The target was Prp, a bacterial cysteine protease involved in ribosomal protein processing. Its binding site spanned a helical face (A75, E79, R82, L83, A86, R89), strand residues (Y8, E107 to I109) and loops (R10 to V13, D111).

Target sequence: MITAEFNYGRNGVLKSFVFSGHDNSGPRGENVICAAASALALNFSQSVVKLLKLRLTGEIKEGLINLSTAEEAGAESAEGLRLLTASVRLGFTSINEKYGEVIKIIETIKD

Starting nanobody: EVQLVESGGGLVQAGGSLRLSCVASGILSDDKMMAWYRQPPGNERDWVATIFKDKTYYADSVKGRFTVSRDNAKNTLYLQMNSLEPEDTATYYCWDVRGYIWGQGTLVTVSS

Modelled complex:
């Protein structure tokens, strides 16, 4: 089961992202879906670092992406982070619309 | 989900009250994370309030004076604003956090 967890601050700006269950140990059809979801999650993570110049903490390893923002984003970076977060979430929901509910999306507010 | 339309703004005296509405074109539900932001003239947008499931969150500047709520049957988000101050003058936007969709906004002017 692929799981994408989005943890937001009270103002709707992402604080952490956990993406898991995307290794290639499953059936071939699931491997293709896992690869697509993994590409979206990795692109999101790189976009935050490379395009928004935000520092992330945490780890990326096989079967797990667990990242948090290192500090509160300034106004301009917060806007970009909102957009990129919405974009990756859209990618996951688009996969779910095409292939059934294969990605469990979890959203919380972290006080 | 694609469009959000705010209404209920206007001119009000300091100490007065207004209720803003935001009608969503998609289905609202408790699982949707919805927020109000405001943009004072010549300034950046500031967060005002968020509603998610059965919980509400407020910026310190409005806590105790503003109440966010929603009516899922009407696909409508509300912001009840009491004890209004001139510093509350702004264009108010509702926002679907996940969809990154902003409406045109509704102007609130608080006169002293």
């Amino acid at each position: 089961m692929i799981t994408a967890e989005f943890n937001y601050g009270r103002n709707g700006v992402l604080k952490s992202f956990v993406f898991s269950g995307h290794d290639n140990s499953g059936p071939r059809g699931e491997n293709v879906i896992c690869a697509a979801a993994s590409a979206l999650a990795l692109n999101f993570s790189q976009s935050v670092v490379k395009l928004l110049k935000l520092r992330l903490t945490g780890e990326i390893k096989e079967g797990l992406i667990n990242l948090s923002t290192a500090e509160e984003a300034g106004a301009e970076s917060a806007e970009g982070l909102r957009l990129l977060t919405a974009s990756v979430r859209l990618g996951f929901t688009s996969i779910n619309e095409k292939y059934g509910e294969v990605i469990k999306i979890i959203e919380t507010i972290k006080d | 989900e694609v469009q959000l339309v705010e209404s209920g703004g206007g001119l009000v005296q300091a100490g007065g009250s207004l209720r803003l509405s935001c009608v969503a074109s998609g289905i609202l539900s408790d699982d949707k994370m919805m927020a109000w932001y405001r943009q004072p003239p010549g300034n950046e947008r500031d967060w005002v309030a968020t509603i998610f499931k059965d919980k509400t969150y407020y910026a310190d500047s409005v806590k105790g004076r503003f109440t966010v709520s929603r009516d899922n049957a009407k696909n409508t988000l509300y912001l009840q604003m009491n004890s209004l101050e001139p510093e509350d003058t702004a264009t108010y936007y509702c926002w679907d956090v996940r969809g990154y969709i902003w409406g045109q906004g509704t102007l609130v002017t608080v006169s002293s």

Numbering runs sequentially along each chain, not by an antibody scheme. Every structure and outcome here was computed, and none was measured in an assay.

Trial 1 made three replacements in the starting nanobody: F52→K in CDR2, and W95→Q and G99→M in CDR3. F52 had rested on the target's E107, T108 and I109, W95 had leaned on R82, and G99 had grazed A86. The way I see it, the set was a predicted loss for binding. K52 kept only I109, while Q95 and M99 hardly reached the target. Losing two aromatic surfaces may have mattered, but no replacement could be blamed individually.

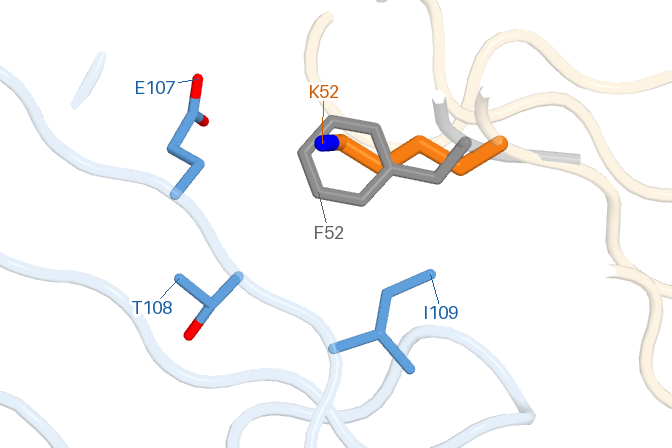
F52→K beside target E107, T108 and I109, with the old side chain gray, the new one orange and target residues blue. Only one of the repeated predictions is pictured each time, with dashes for its possible hydrogen bonds; the text follows the consensus of the predictions, so the two can differ.

Trial 2 tested M33→W in CDR1, where methionine lay against the target's Y8 and I109. The variant showed poorer predicted binding. Tryptophan kept Y8 and traded I109 for E107, and the binder's V97 lost both Y8 and G12. The bulky ring probably crowded this patch.

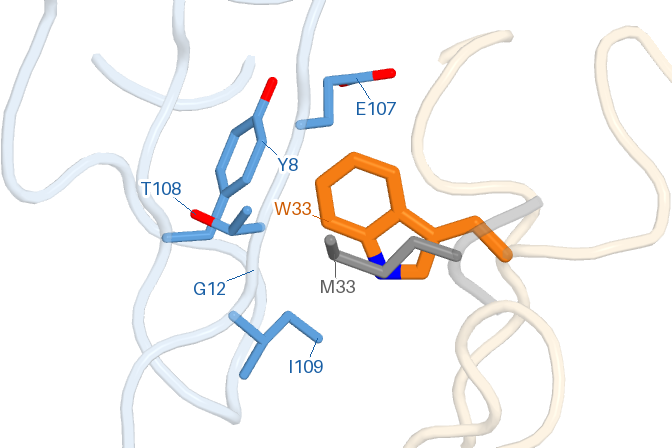
M33→W with target Y8, G12, E107 and I109.

Trial 3 tested Y57→M in CDR2, where tyrosine sat against the target's R10 and I109. In this binder, the replacement severely impaired predicted binding. No reliable complex emerged, so there were no new contacts to read. A flexible chain may have been a poor substitute for a flat ring beside arginine.

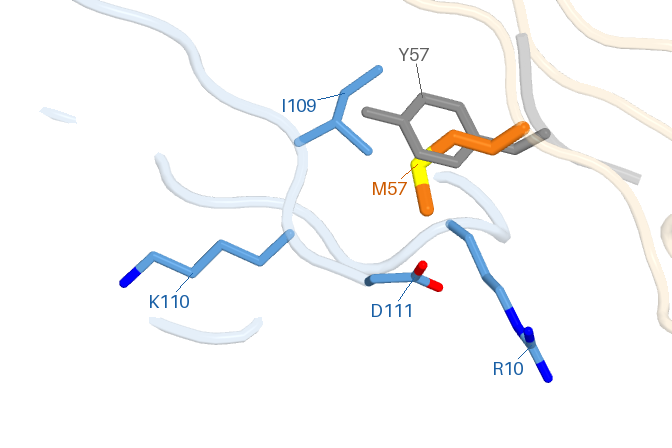
Y57→M with target R10, I109 and D111.

Trial 4 combined Y58→N in CDR2 with R98→Y and Y100→R in CDR3. Y58 had brushed the target's R10, and R98 had formed a salt bridge with E107 while lying against R89. Y100 had hydrogen-bonded to E79 and covered R82 and L83. The combination appeared detrimental to modelled binding. N58 made a backbone hydrogen bond to R10 and Y98 hydrogen-bonded to E107, but R100 only skimmed L83. The lost helix contacts were a plausible cause, though not an isolated one.

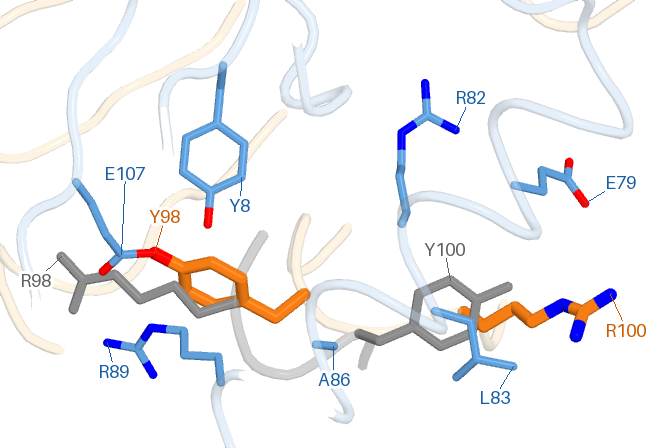
R98→Y and Y100→R with target E79, R82, L83, R89 and E107.

Trial 5 tested G99→S, at the CDR3 glycine that grazed the target's A86. The variant probably bound better, according to the prediction, and became the working design. Serine touched A86 just as lightly, so contacts did not explain the gain. It may have steadied the loop, since serine allows fewer backbone shapes than glycine.

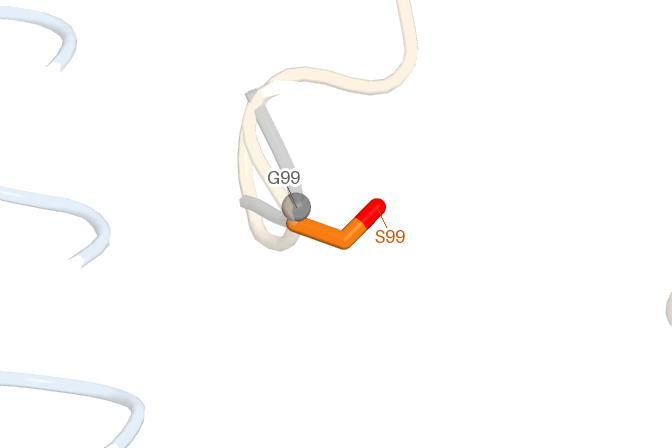
G99→S, with no target residue close enough to be drawn.

Trial 6 tested M33→L, changing the side chain on the target's Y8 and I109. I read it as a loss for predicted binding. Leucine kept both partners and added G12, but the binder's V97 lost G12 and its R98 left R89. The binder's K32 also came near the like-charged R89. Leucine's shape may have unsettled its neighbours.

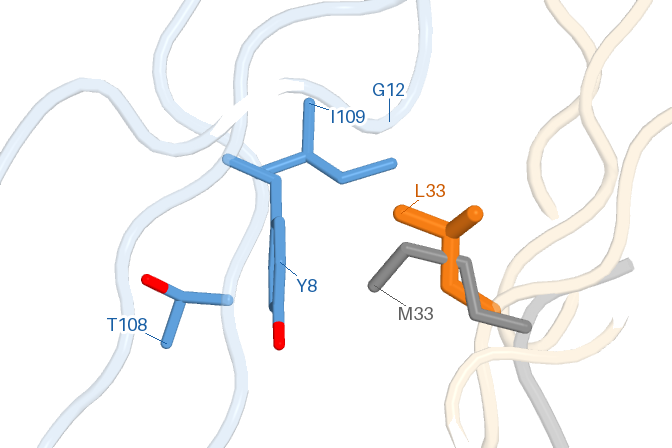
M33→L with target Y8, G12 and I109.

Trial 7 tested Y57→R, again at the ring against the target's R10 and I109. This variant showed far poorer predicted binding and could not be placed with confidence. Besides removing the ring, it would have put a positive charge next to R10, perhaps a further penalty.

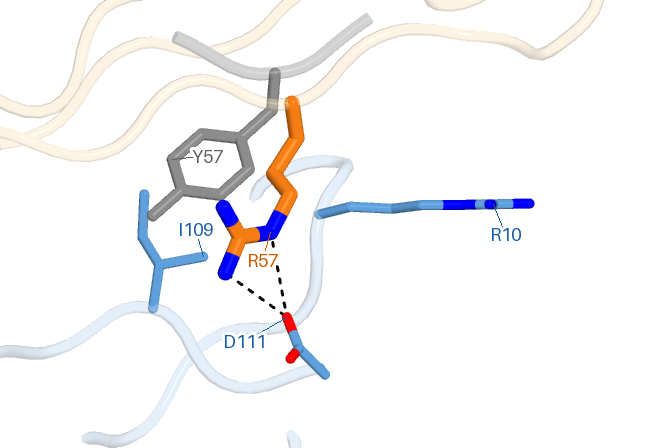
Y57→R with target R10, I109 and D111.

Trial 8 combined M33→V, R98→Y and Y100→R. The old residues had touched, respectively, the target's Y8 and I109, its R89 and E107, and its helix from E79 to A86. Introduced together, the replacements greatly impaired modelled binding. With no trustworthy structure, their effects could not be separated, although the last two had also featured in the loss of trial 4.

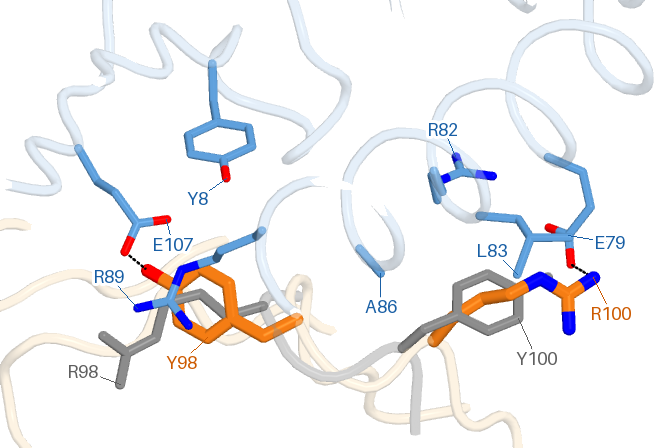
R98→Y and Y100→R with target E79, R82, L83, A86, R89 and E107.

Trial 9 tested S29→N, at a CDR1 position with no lasting target contact. It appeared inconsequential for predicted binding and was not kept. Asparagine made no steady contact either, as might be expected of a polar swap outside the interface.

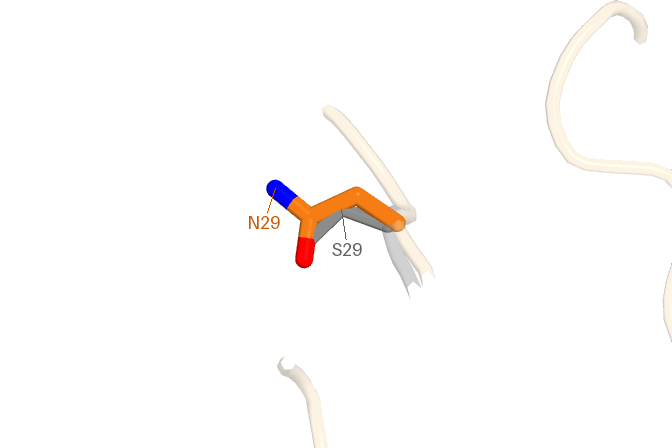
S29→N, with no target residue near enough to show.

Trial 10 tested V97→F in CDR3, where valine nestled against the target's Y8 and G12. The prediction was that this variant probably bound far worse. Phenylalanine touched N11 and G12 but left Y8. The binder's Y57 gained D111, while its Y100 no longer lay against E79. The ring was likely too large for this spot and shifted the fit.

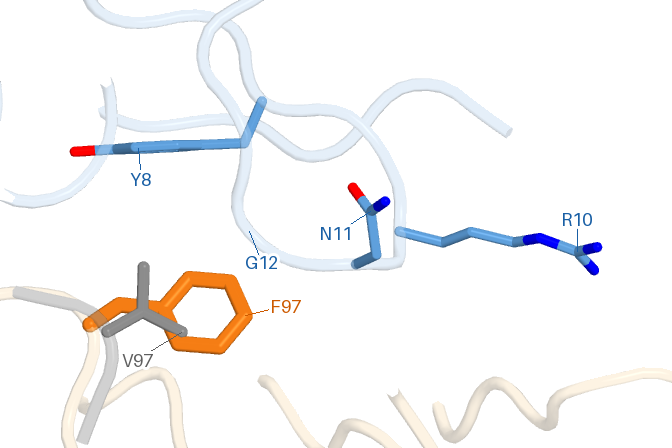
V97→F with target Y8, N11 and G12.

Trial 11 tested Y57→V, at the CDR2 contact with the target's R10 and I109. To my eye, this was a large predicted loss for binding, and no credible binding arrangement resulted. Valine was presumably too short to cover what tyrosine had.

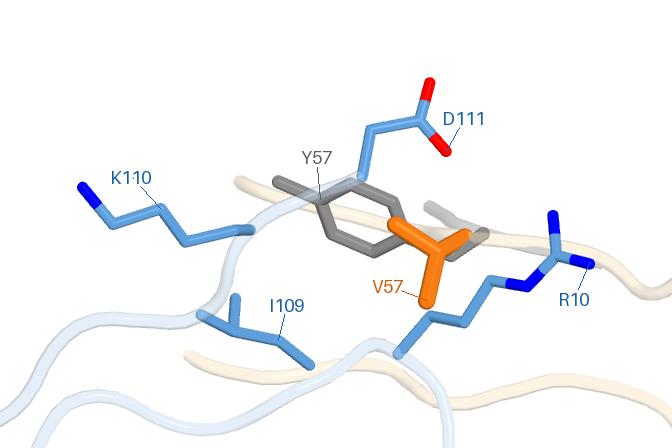
Y57→V with target R10, I109 and D111.

Trial 12 tested Y100→F, removing just the hydroxyl from a residue that hydrogen-bonded to the target's E79 and lay across R82, L83 and A86. The variant showed much poorer computed binding. Phenylalanine retained only L83, suggesting that the hydrogen bond had also held the ring in place along the helix.

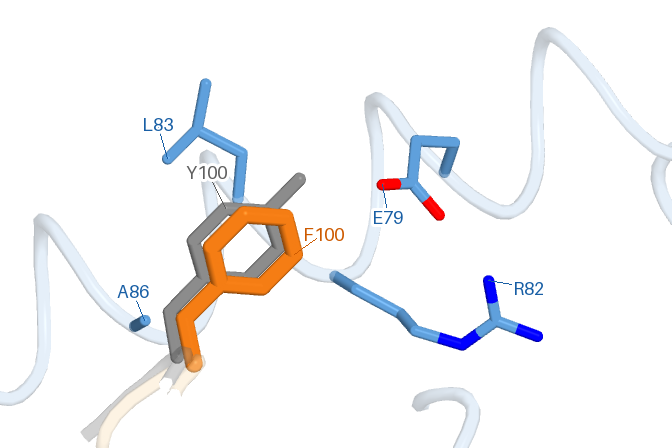
Y100→F with target E79, R82, L83 and A86.

Trial 13 tested R98→Y alone. Arginine had paired with the target's E107 but also pressed against the positively charged R89. On its own, the replacement improved predicted binding, and it entered the working design. Tyrosine lay against Y8, R89 and E107. Relief from charge repulsion seemingly outweighed the lost salt bridge. This also shifted suspicion in trials 4 and 8 toward the other replacements, especially the shared Y100→R.

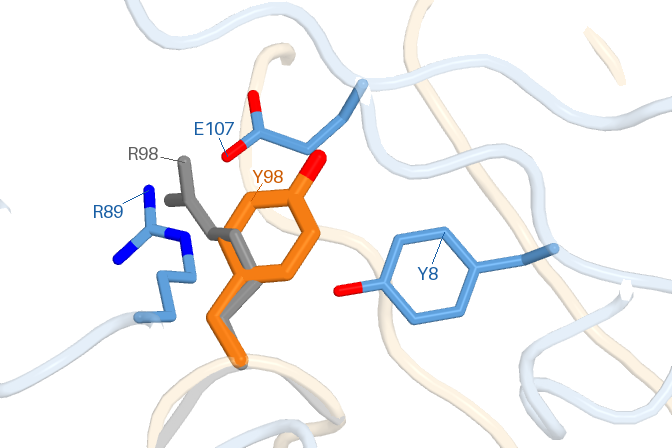
R98→Y with target Y8, R89 and E107.

Trial 14 tested M34→L, at a CDR1 residue with no persistent target contact. It appeared to make no difference to modelled binding, and methionine stayed. Leucine likewise remained clear of the target, which probably explained the indifference.

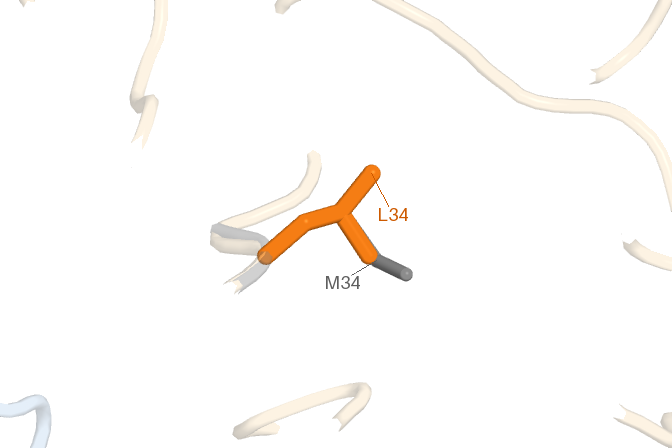
M34→L, with no target residue within drawing distance.

Trial 15 combined S29→T, M33→I and Y98→Q. S29 had no steady partner, M33 lay on the target's Y8 and I109, and Y98 touched Y8, R89 and E107. By prediction, the variant probably bound better, and all three replacements joined the working design. T29 stayed off the target, and I33 preserved methionine's contacts. Q98 gave up Y8 but kept R89 and E107, hydrogen-bonding to the latter. A neutral amide plausibly suited these opposite charges, but the credit belonged to the set.

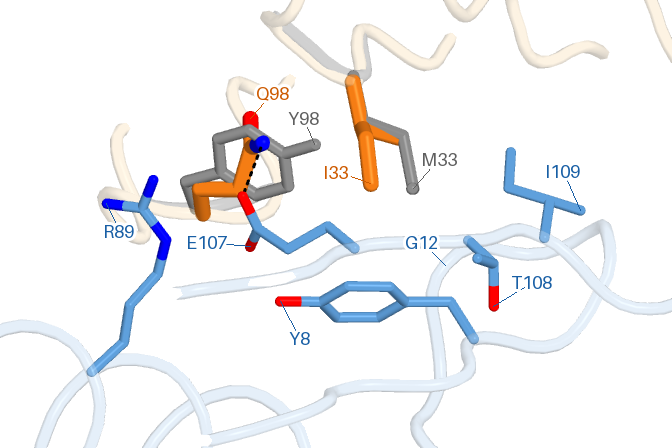
Y98→Q and M33→I with target Y8, R89, E107 and I109.

Trial 16 combined Y57→I, V97→G and Y100→D. Y57 had covered the target's R10, I109 and D111, and V97 had touched Y8 and G12. Y100 had hydrogen-bonded to E79 while resting on R82, L83 and A86. As I see it, the set was a loss for predicted binding. I57 kept R10 and I109, so the complex could still be modelled without a ring there, but G97 had no steady contact. D100 formed a salt bridge with R82 and a hydrogen bond to the L83 backbone. Elsewhere, the binder's D60 paired with R10 and its W102 met R82, while its Y37 and W47 lost hydrogen bonds and its E44 left A75. The new charge pairs apparently did not repay the losses.

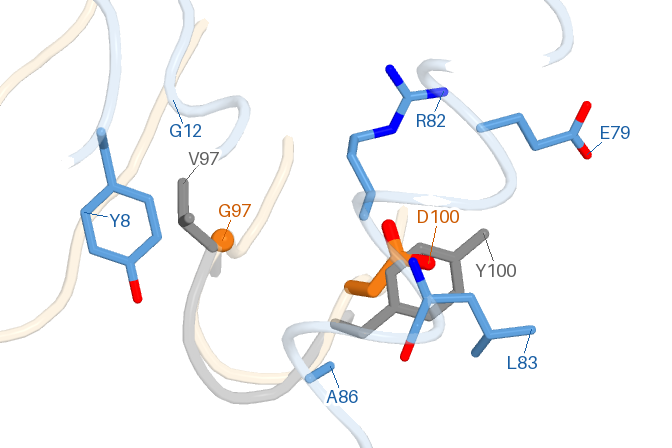
Y100→D and V97→G with target Y8, G12, E79, R82 and L83.

The best design was therefore that of trial 15, carrying S29→T, M33→I, R98→Q and G99→S. Its interface was modelled confidently, and its predicted binding was far better than the starting nanobody's.

Final sequence: EVQLVESGGGLVQAGGSLRLSCVASGILTDDKIMAWYRQPPGNERDWVATIFKDKTYYADSVKGRFTVSRDNAKNTLYLQMNSLEPEDTATYYCWDVQSYIWGQGTLVTVSS

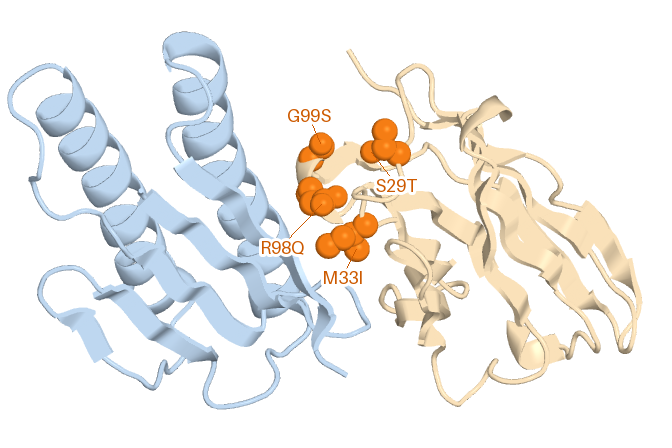
The final complex, with the target pale blue, the binder pale orange and side chains that differ from the start as orange spheres.

For this target, the predictions favored a tyrosine at binder position 57 against R10 and I109, and another at 100 with its hydroxyl reaching E79. They favored a compact valine at 97 on Y8 and G12, methionine or isoleucine at 33 on Y8 and I109, and serine over glycine at 99. Between R89 and E107, position 98 did better with uncharged tyrosine or glutamine than with arginine.

The binder's F52 and W95 supplied further aromatic contacts, though neither was tested alone. Its Y37, W47 and T50 gripped the target's R10 and N11, and its R45 paired with E79, but these were never varied. Positions 29 and 34 seemed to matter little. The predictions argued against bulky rings at 33 or 97, leucine at 33, replacing either key tyrosine, and positive charge beside the target's arginines.